Reading an antibody interface with AlpA

A tyrosine near the end of a helix lies in the middle of the site considered here, between exposed backbone on one side and a tryptophan on the other. The target is AlpA, a putative DNA-binding transcriptional regulator from Actinomycetes, and the binder is an antibody Fv. Every structure and binding effect that follows comes from calculation, not experiment.

Target: MAAATKSRPRPGYANTDQAAAYLGVAKQTLANWRSTGRGPKFSRRGRVVRYRWADLDAWMAGEQR

Starting design: VH: QVQLVQSGSELKKPGASVKVSCKASEYTFKYYVINWVKQAPGQGFEWMGWIFTYFGSETYAQGFTGRFVFSLDTSVSTAYLQISSLKAEDTATYYCANRYESYFQYWGQGTTVTVSS VL: DVVMTQTPPSLPVNPGEPASISCRSSQSLLSSDGITVLHWYLQKPGQSPQLLIYKVSNRASGVPDRFSGSGSGTDFTLKISWVEAEDVGVYFCSQRRLIRTTFGGGTKLEIK

Computed backbone of the complex, before any changes:
Amino acid sequence: MAAATKSRPRPGYANTDQAAAYLGVAKQTLANWRSTGRGPKFSRRGRVVRYRWADLDAWMAGEQR
Amino acid sequence: QVQLVQSGSELKKPGASVKVSCKASEYTFKYYVINWVKQAPGQGFEWMGWIFTYFGSETYAQGFTGRFVFSLDTSVSTAYLQISSLKAEDTATYYCANRYESYFQYWGQGTTVTVSS
Amino acid sequence: DVVMTQTPPSLPVNPGEPASISCRSSQSLLSSDGITVLHWYLQKPGQSPQLLIYKVSNRASGVPDRFSGSGSGTDFTLKISWVEAEDVGVYFCSQRRLIRTTFGGGTKLEIK
Repeated sequence: MAAATKSRPRPGYANTDQAAAYLGVAKQTLANWRSTGRGPKFSRRGRVVRYRWADLDAWMAGEQR
Repeated sequence: QVQLVQSGSELKKPGASVKVSCKASEYTFKYYVINWVKQAPGQGFEWMGWIFTYFGSETYAQGFTGRFVFSLDTSVSTAYLQISSLKAEDTATYYCANRYESYFQYWGQGTTVTVSS
Repeated sequence: DVVMTQTPPSLPVNPGEPASISCRSSQSLLSSDGITVLHWYLQKPGQSPQLLIYKVSNRASGVPDRFSGSGSGTDFTLKISWVEAEDVGVYFCSQRRLIRTTFGGGTKLEIK
């Protein structure tokens, strides 16, 4: 049985540190997911990686099913 | 070293409300996630959910989506658990804990809420 | 949901003897990046829980060498190579593979 998640949408972007803390994974886990095509949707501009808060919420919702 | 200091134990009647506080050292808020855990008398642990301290986003475990509310006061580095319409089954010790990655690194000392007629 | 099953529920041990606690999960605890999200906590009598071992085998700060963790996949073990009086309490395994944290039912270690 999946956990019930209740959160409010937030506009804007998280950096990798914030996303890792929010999801409860190591930063290296997010990096590995980015390189293997897994994990939440992200965007990259140069060396800067960022995640929309809504995409992090969607990822967690999808993992609960 | 991180410390989480919880408010004192409370005796309540059915139908009342209680608000448990969990004050963190400034270093604890660097982790951004405070979890709440219930331990009924003589029983194991039941995860209740967490609050993301960066912007107060809450996640509740199933079974804790009703009468239970997590909140923050970031000006005093404090998280709160409020339980409304208290029932006898809410009698338990409630812990706050910071999450680092997938584990709870530091725990508060616990707050015992006793609900009796 | 991931179910965590601990055995035994009670473990009486003479001082100086070894102890072994088993924790099994209903699903693999290996994440996609090779990290296994299995942790152990100790709750000494009258105290709050404290982190004992994280990520299967890593001892938390201040935890003596006589504690060790092992296992993979769905089968995990906490060992105490010799039990001391200060080791009494309830040991819990936990996991957080996705969003939810779930705990084992606990193992009460007692001195005979």

Numbering runs sequentially along each chain. Binder residues are marked heavy or light, and unmarked residues belong to the target. At the start, heavy W50 and heavy F52 rest against that tyrosine, Y22. Each mutant is built on the best design so far, the baseline, and compared with it.

What does heavy V33I/Y54N do? Heavy V33 in CDR-H1 grazes A21, while heavy Y54 in CDR-H2 lies against Q18 and W53.

Result: Predicted affinity is about level, and the baseline stays. The isoleucine packs against A21, the asparagine hydrogen bonds to Q18 but leaves W53, and light L98 gains contact with Q64. Gains and losses may cancel.

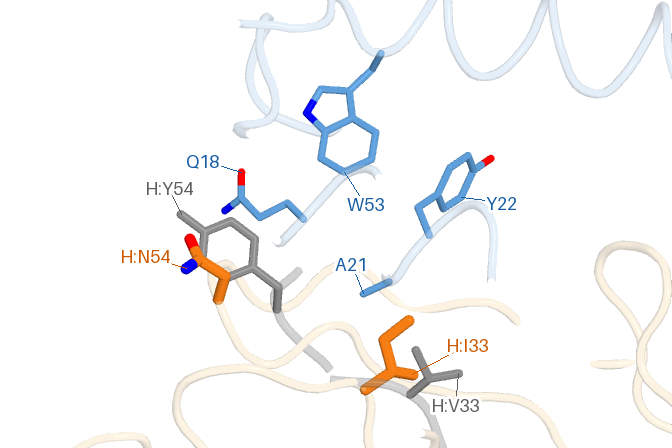
Heavy V33I/Y54N near Q18, A21, Y22 and W53, with old side chains gray, new ones orange and target residues blue. In every panel, a dashed line is a polar contact in that particular model; a bond that most other predictions lack is treated as absent in the text.

Does heavy E58Q, which removes a negative charge, matter? This CDR-H2 glutamate only brushes K6, S7 and R8.

Result: The calculation has no real preference, so the glutamate remains. Glutamine still skims K6 and S7. With so little contact in this model, the charge probably contributes little.

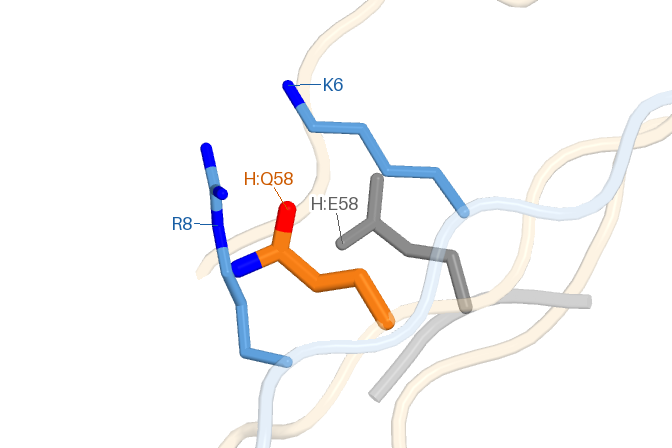
Heavy E58Q beside K6 and R8.

What happens with heavy F55T? The phenylalanine, in CDR-H2, sits against R10 and W53.

Result: Predicted affinity rises, and this mutant becomes the baseline. Threonine keeps the W53 contact and gives up R10 in this model. A small, partly polar side chain may suit a spot beside a charged arginine better than a bulky ring does.

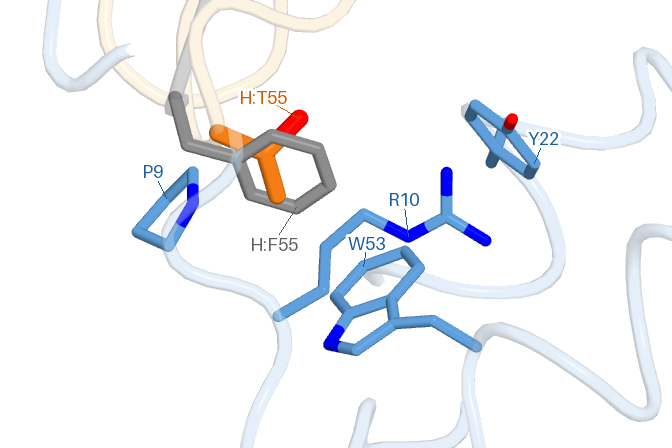
Heavy F55T with P9, R10, Y22 and W53.

How does heavy Y54Q with light R96S fare? Heavy Y54 now hydrogen bonds to Q18 and packs against both Q18 and W53. Light R96, in CDR-L3, hydrogen bonds to the backbone of L23.

Result: The pair is disfavored by the calculation and dropped. Glutamine retains only packing on Q18, and serine makes no lasting contact. Heavy Y31 also loses its packing on Q18, light S32 its bond to R38 and light I99 its packing on Q64. Either swap could be responsible.

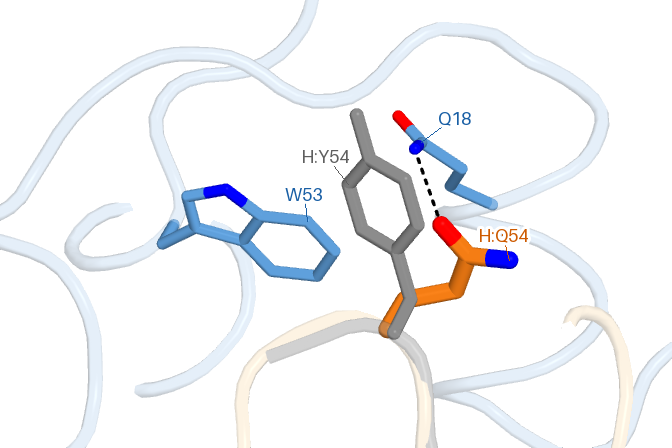
The heavy Y54Q swap of this mutant, with Q18 and W53.

What about heavy S57T with light L98G? The CDR-H2 serine hardly reaches R10, and the CDR-L3 leucine leans on E63 and Q64.

Result: The calculation favors this mutant, and both swaps join the baseline. Threonine lightly touches T5, K6, R8, R10 and Y22, while glycine just skirts M60, E63 and Q64. Heavy W50 gains packing on M60, the backbone of light S32 bonds to E63, and light I99 shifts its packing from Q64 to A61, though heavy F52 loses Q18. The interface may be settling differently, but neither swap can be credited alone.

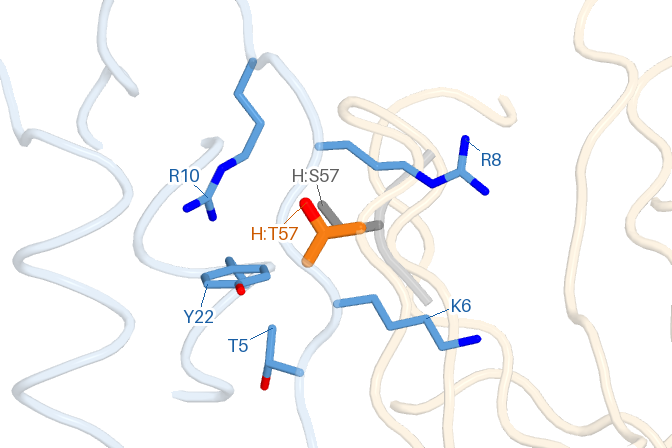
The heavy S57T swap among T5, K6, R8, R10 and Y22.

What follows from heavy V33I with light R96E, a charge reversal? The valine is in faint contact with A21, and the arginine bonds to the L23 backbone.

Result: Predicted affinity falls steeply, and the mutant is set aside. No reliable bound structure emerges, so new contacts cannot be read. Heavy V33I was tolerated in an earlier pair, which casts suspicion on the glutamate, a side chain unable to donate a hydrogen bond to a backbone carbonyl. That remains an inference.

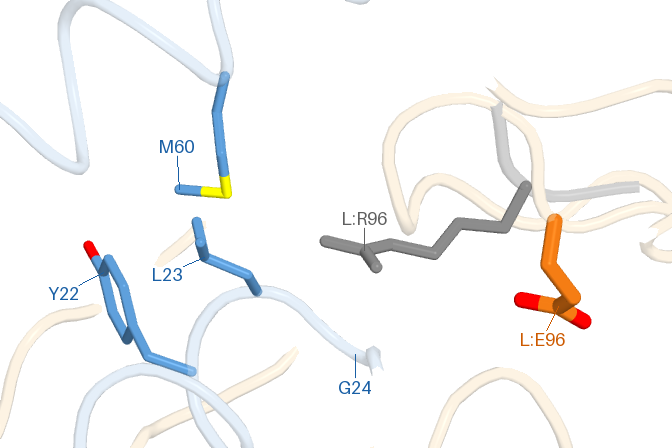
The light R96E swap, with Y22, L23, G24 and M60.

And light R96F on its own? Here an aromatic ring replaces the arginine that bonds to L23.

Result: This swap is disfavored by the calculation, and arginine stays. Phenylalanine packs against G24 but cannot make the hydrogen bond. Heavy W50 loses M60, heavy E58 its salt bridge with R8, and heavy Q62 its backbone bond with A2. The new packing apparently does not repay these losses.

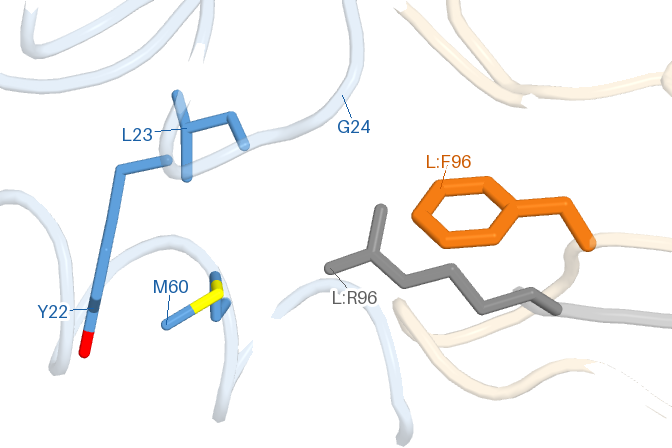
Light R96F near Y22, L23, G24 and M60.

What does light I99G change? This CDR-L3 isoleucine packs against M60 and A61, and its backbone hydrogen bonds to Q64.

Result: There is a large fall in predicted affinity, so the baseline holds. Glycine scarcely reaches M60. Farther off, heavy W47 loses A3, heavy Y54 loses W53, and heavy Y60 loses its backbone bond with A4. The isoleucine probably supplies a hydrophobic anchor that steadies the wider interface.

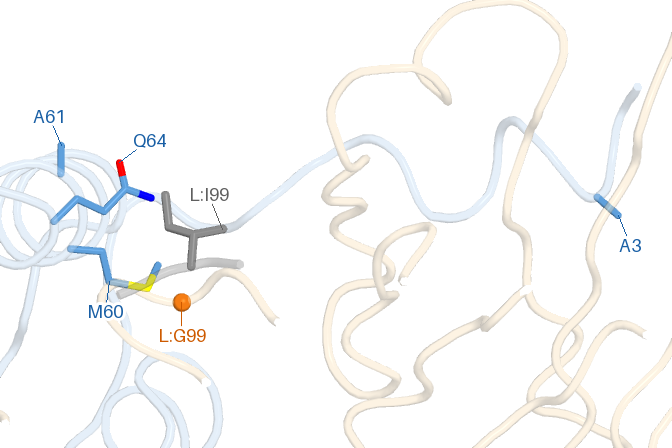
Light I99G with A3, M60, A61 and Q64.

Where does heavy F52Q with light S31I lead? The CDR-H2 phenylalanine nestles among A21, Y22 and W53, and the CDR-L1 serine is at the fringe of E63.

Result: The calculation strongly disfavors the pair, which is discarded without yielding a trustworthy bound arrangement. Losing a ring from an aromatic cluster is a plausible cause, but the light-chain swap may contribute too.

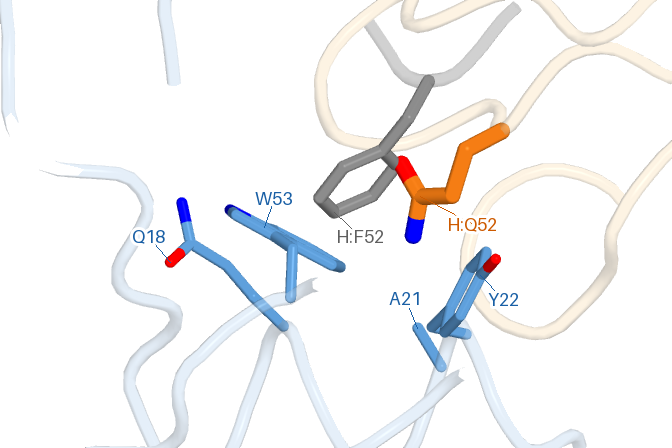
The heavy F52Q swap, with Q18, A21, Y22 and W53.

What if the only swap is heavy F52E? The ring meeting A21, Y22 and W53 gives way to an acid.

Result: Predicted affinity falls sharply, and phenylalanine is kept. Glutamate forms a salt bridge with R10 and still contacts Y22, but leaves A21 and W53. Heavy Y54 gains A21 while losing its bond to Q18, and the heavy-chain contacts with A3 and A4 disappear. A salt bridge seems a poor substitute for nonpolar packing here.

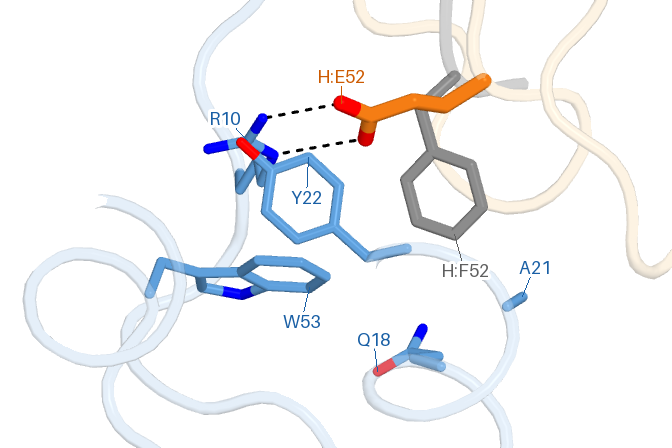
Heavy F52E among R10, Q18, A21, Y22 and W53.

What comes of heavy R99K with light D33E, both of which preserve charge? The CDR-H3 arginine hydrogen bonds to the backbone of A21 and Y22, and the CDR-L1 aspartate rests against T29 and W33.

Result: The mutant is heavily disfavored by the calculation and goes no further. Its placement on the target is too uncertain to interpret. Lysine lacks arginine's broad array of hydrogen-bond donors, and glutamate is longer than aspartate, so either could upset the fit.

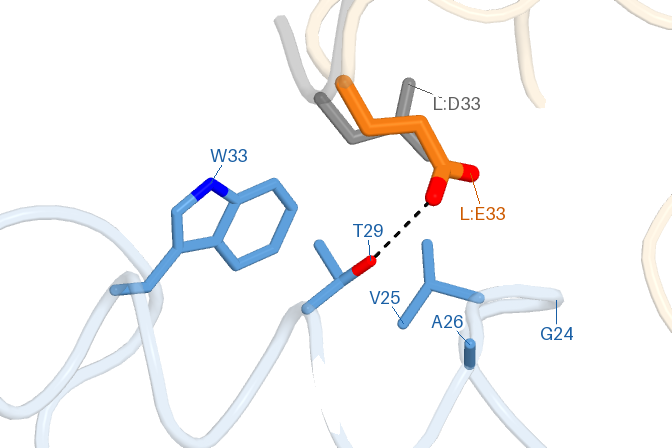
The light D33E swap, with G24, V25, A26, T29 and W33.

What is the effect of heavy Y32A? This CDR-H1 tyrosine has no persistent contact with the target.

Result: Predicted affinity rises, making this the new baseline. Alanine makes no contact either, but neighboring heavy Y31 gains packing on D17, while heavy Q62 loses its backbone bond with A2. The loop may sit differently without the ring, although the contacts do not establish why it helps.

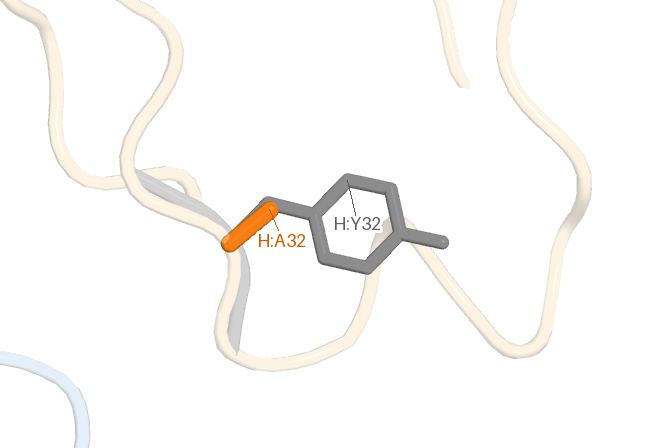
Heavy Y32A, with no target residue close enough to be drawn.

How does light R96F behave alongside heavy K30D? The CDR-H1 lysine has no stable partner on the target, and the arginine still bonds to L23.

Result: Predicted affinity is essentially unchanged, and neither swap is kept. Aspartate forms a salt bridge with R8, and phenylalanine again meets G24. Contacts appear with A26, Q64 and L23, while heavy Y31 and heavy Y54 lose their bonds to Q18 and heavy W47 loses A3. The salt bridge may offset the missing arginine, but heavy K30D is not tested alone and the baseline has changed.

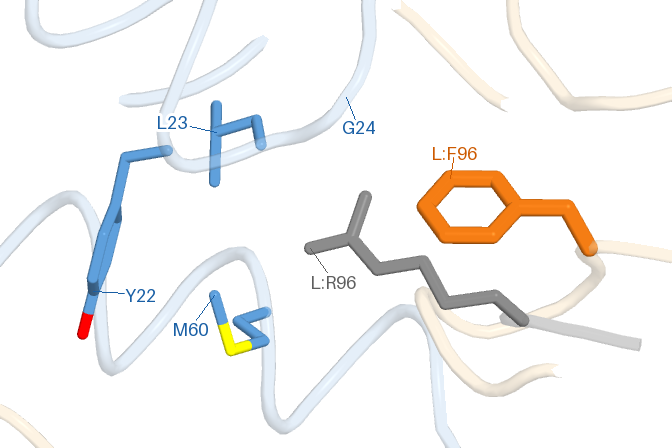
The light R96F swap of this mutant, near Y22, L23, G24 and M60.

What does light I99G do on the present baseline? The isoleucine packs against M60 and bonds to Q64 through its backbone.

Result: Once more the calculation strongly disfavors it, and isoleucine stays. Glycine only grazes M60. Light R97 and light R100 lose their bonds to R65 and Q64, and the salt bridge from heavy E58 to R8 breaks. The repeated loss supports an anchoring role.

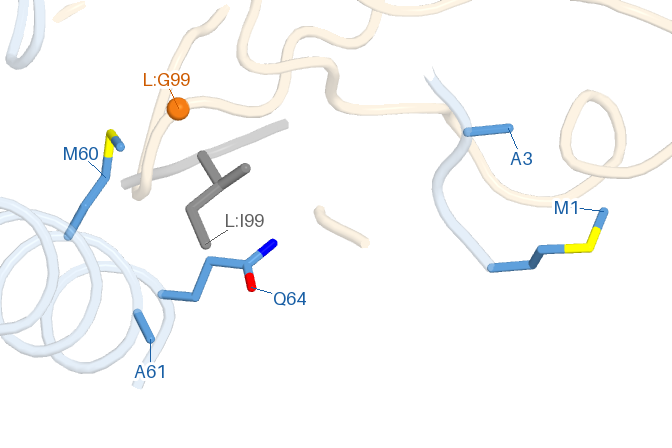
Light I99G with M1, A3, M60, A61 and Q64.

And what of light S31G? The serine makes only glancing contact with E63.

Result: Predicted affinity falls, so serine is retained. Glycine has no steady contact, light R97 and light I99 lose their bonds to R65 and Q64, and heavy Y31 leaves D17. Added loop flexibility might be the cause, since the serine's own contact explains little.

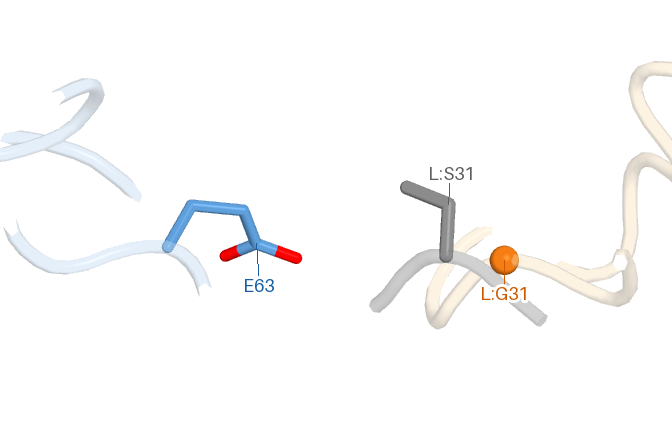
Light S31G beside E63.

The best design overall carries heavy Y32A/F55T/S57T and light L98G. Its predicted affinity is far above that of the start, and its modelled interface is moderately confident.

Final design: VH: QVQLVQSGSELKKPGASVKVSCKASEYTFKYAVINWVKQAPGQGFEWMGWIFTYTGTETYAQGFTGRFVFSLDTSVSTAYLQISSLKAEDTATYYCANRYESYFQYWGQGTTVTVSS VL: DVVMTQTPPSLPVNPGEPASISCRSSQSLLSSDGITVLHWYLQKPGQSPQLLIYKVSNRASGVPDRFSGSGSGTDFTLKISWVEAEDVGVYFCSQRRGIRTTFGGGTKLEIK

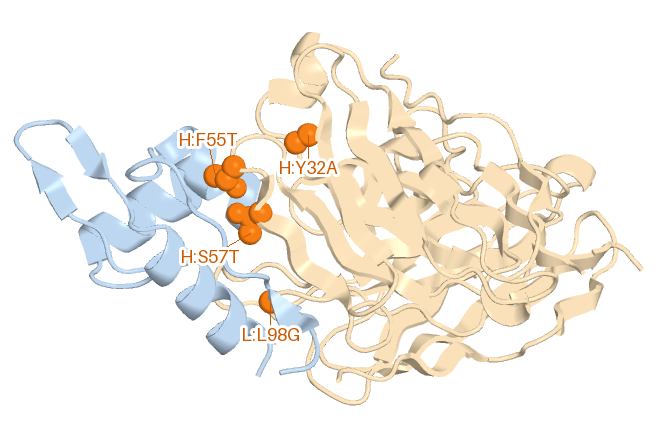
The whole final complex, with the target pale blue, the binder pale orange and the side chains that differ from the start as orange spheres.

So what does this target want? The predictions favor an aromatic ring at heavy 52 against A21, Y22 and W53, and a hydrophobic side chain at light 99 against M60. They favor arginine at light 96, bonded to the L23 backbone, although phenylalanine breaks even in one pairing. Heavy R99 bonds to the adjoining backbone and heavy W50 covers Y22 and M60, but neither is tested alone. Around this core, heavy Y31 and heavy Y54 engage Q18, and heavy residues 58 to 60 run along the target's N-terminal stretch.

Smaller side chains are favored at heavy 32 and heavy 55, and threonine at heavy 57 with glycine at light 98 is favored as a pair. The predictions argue against an acid at heavy 52, glycine at light 31 or light 99, and probably an acid at light 96. They also caution against assuming that a new salt bridge, or an unchanged charge, will make up for an altered fit.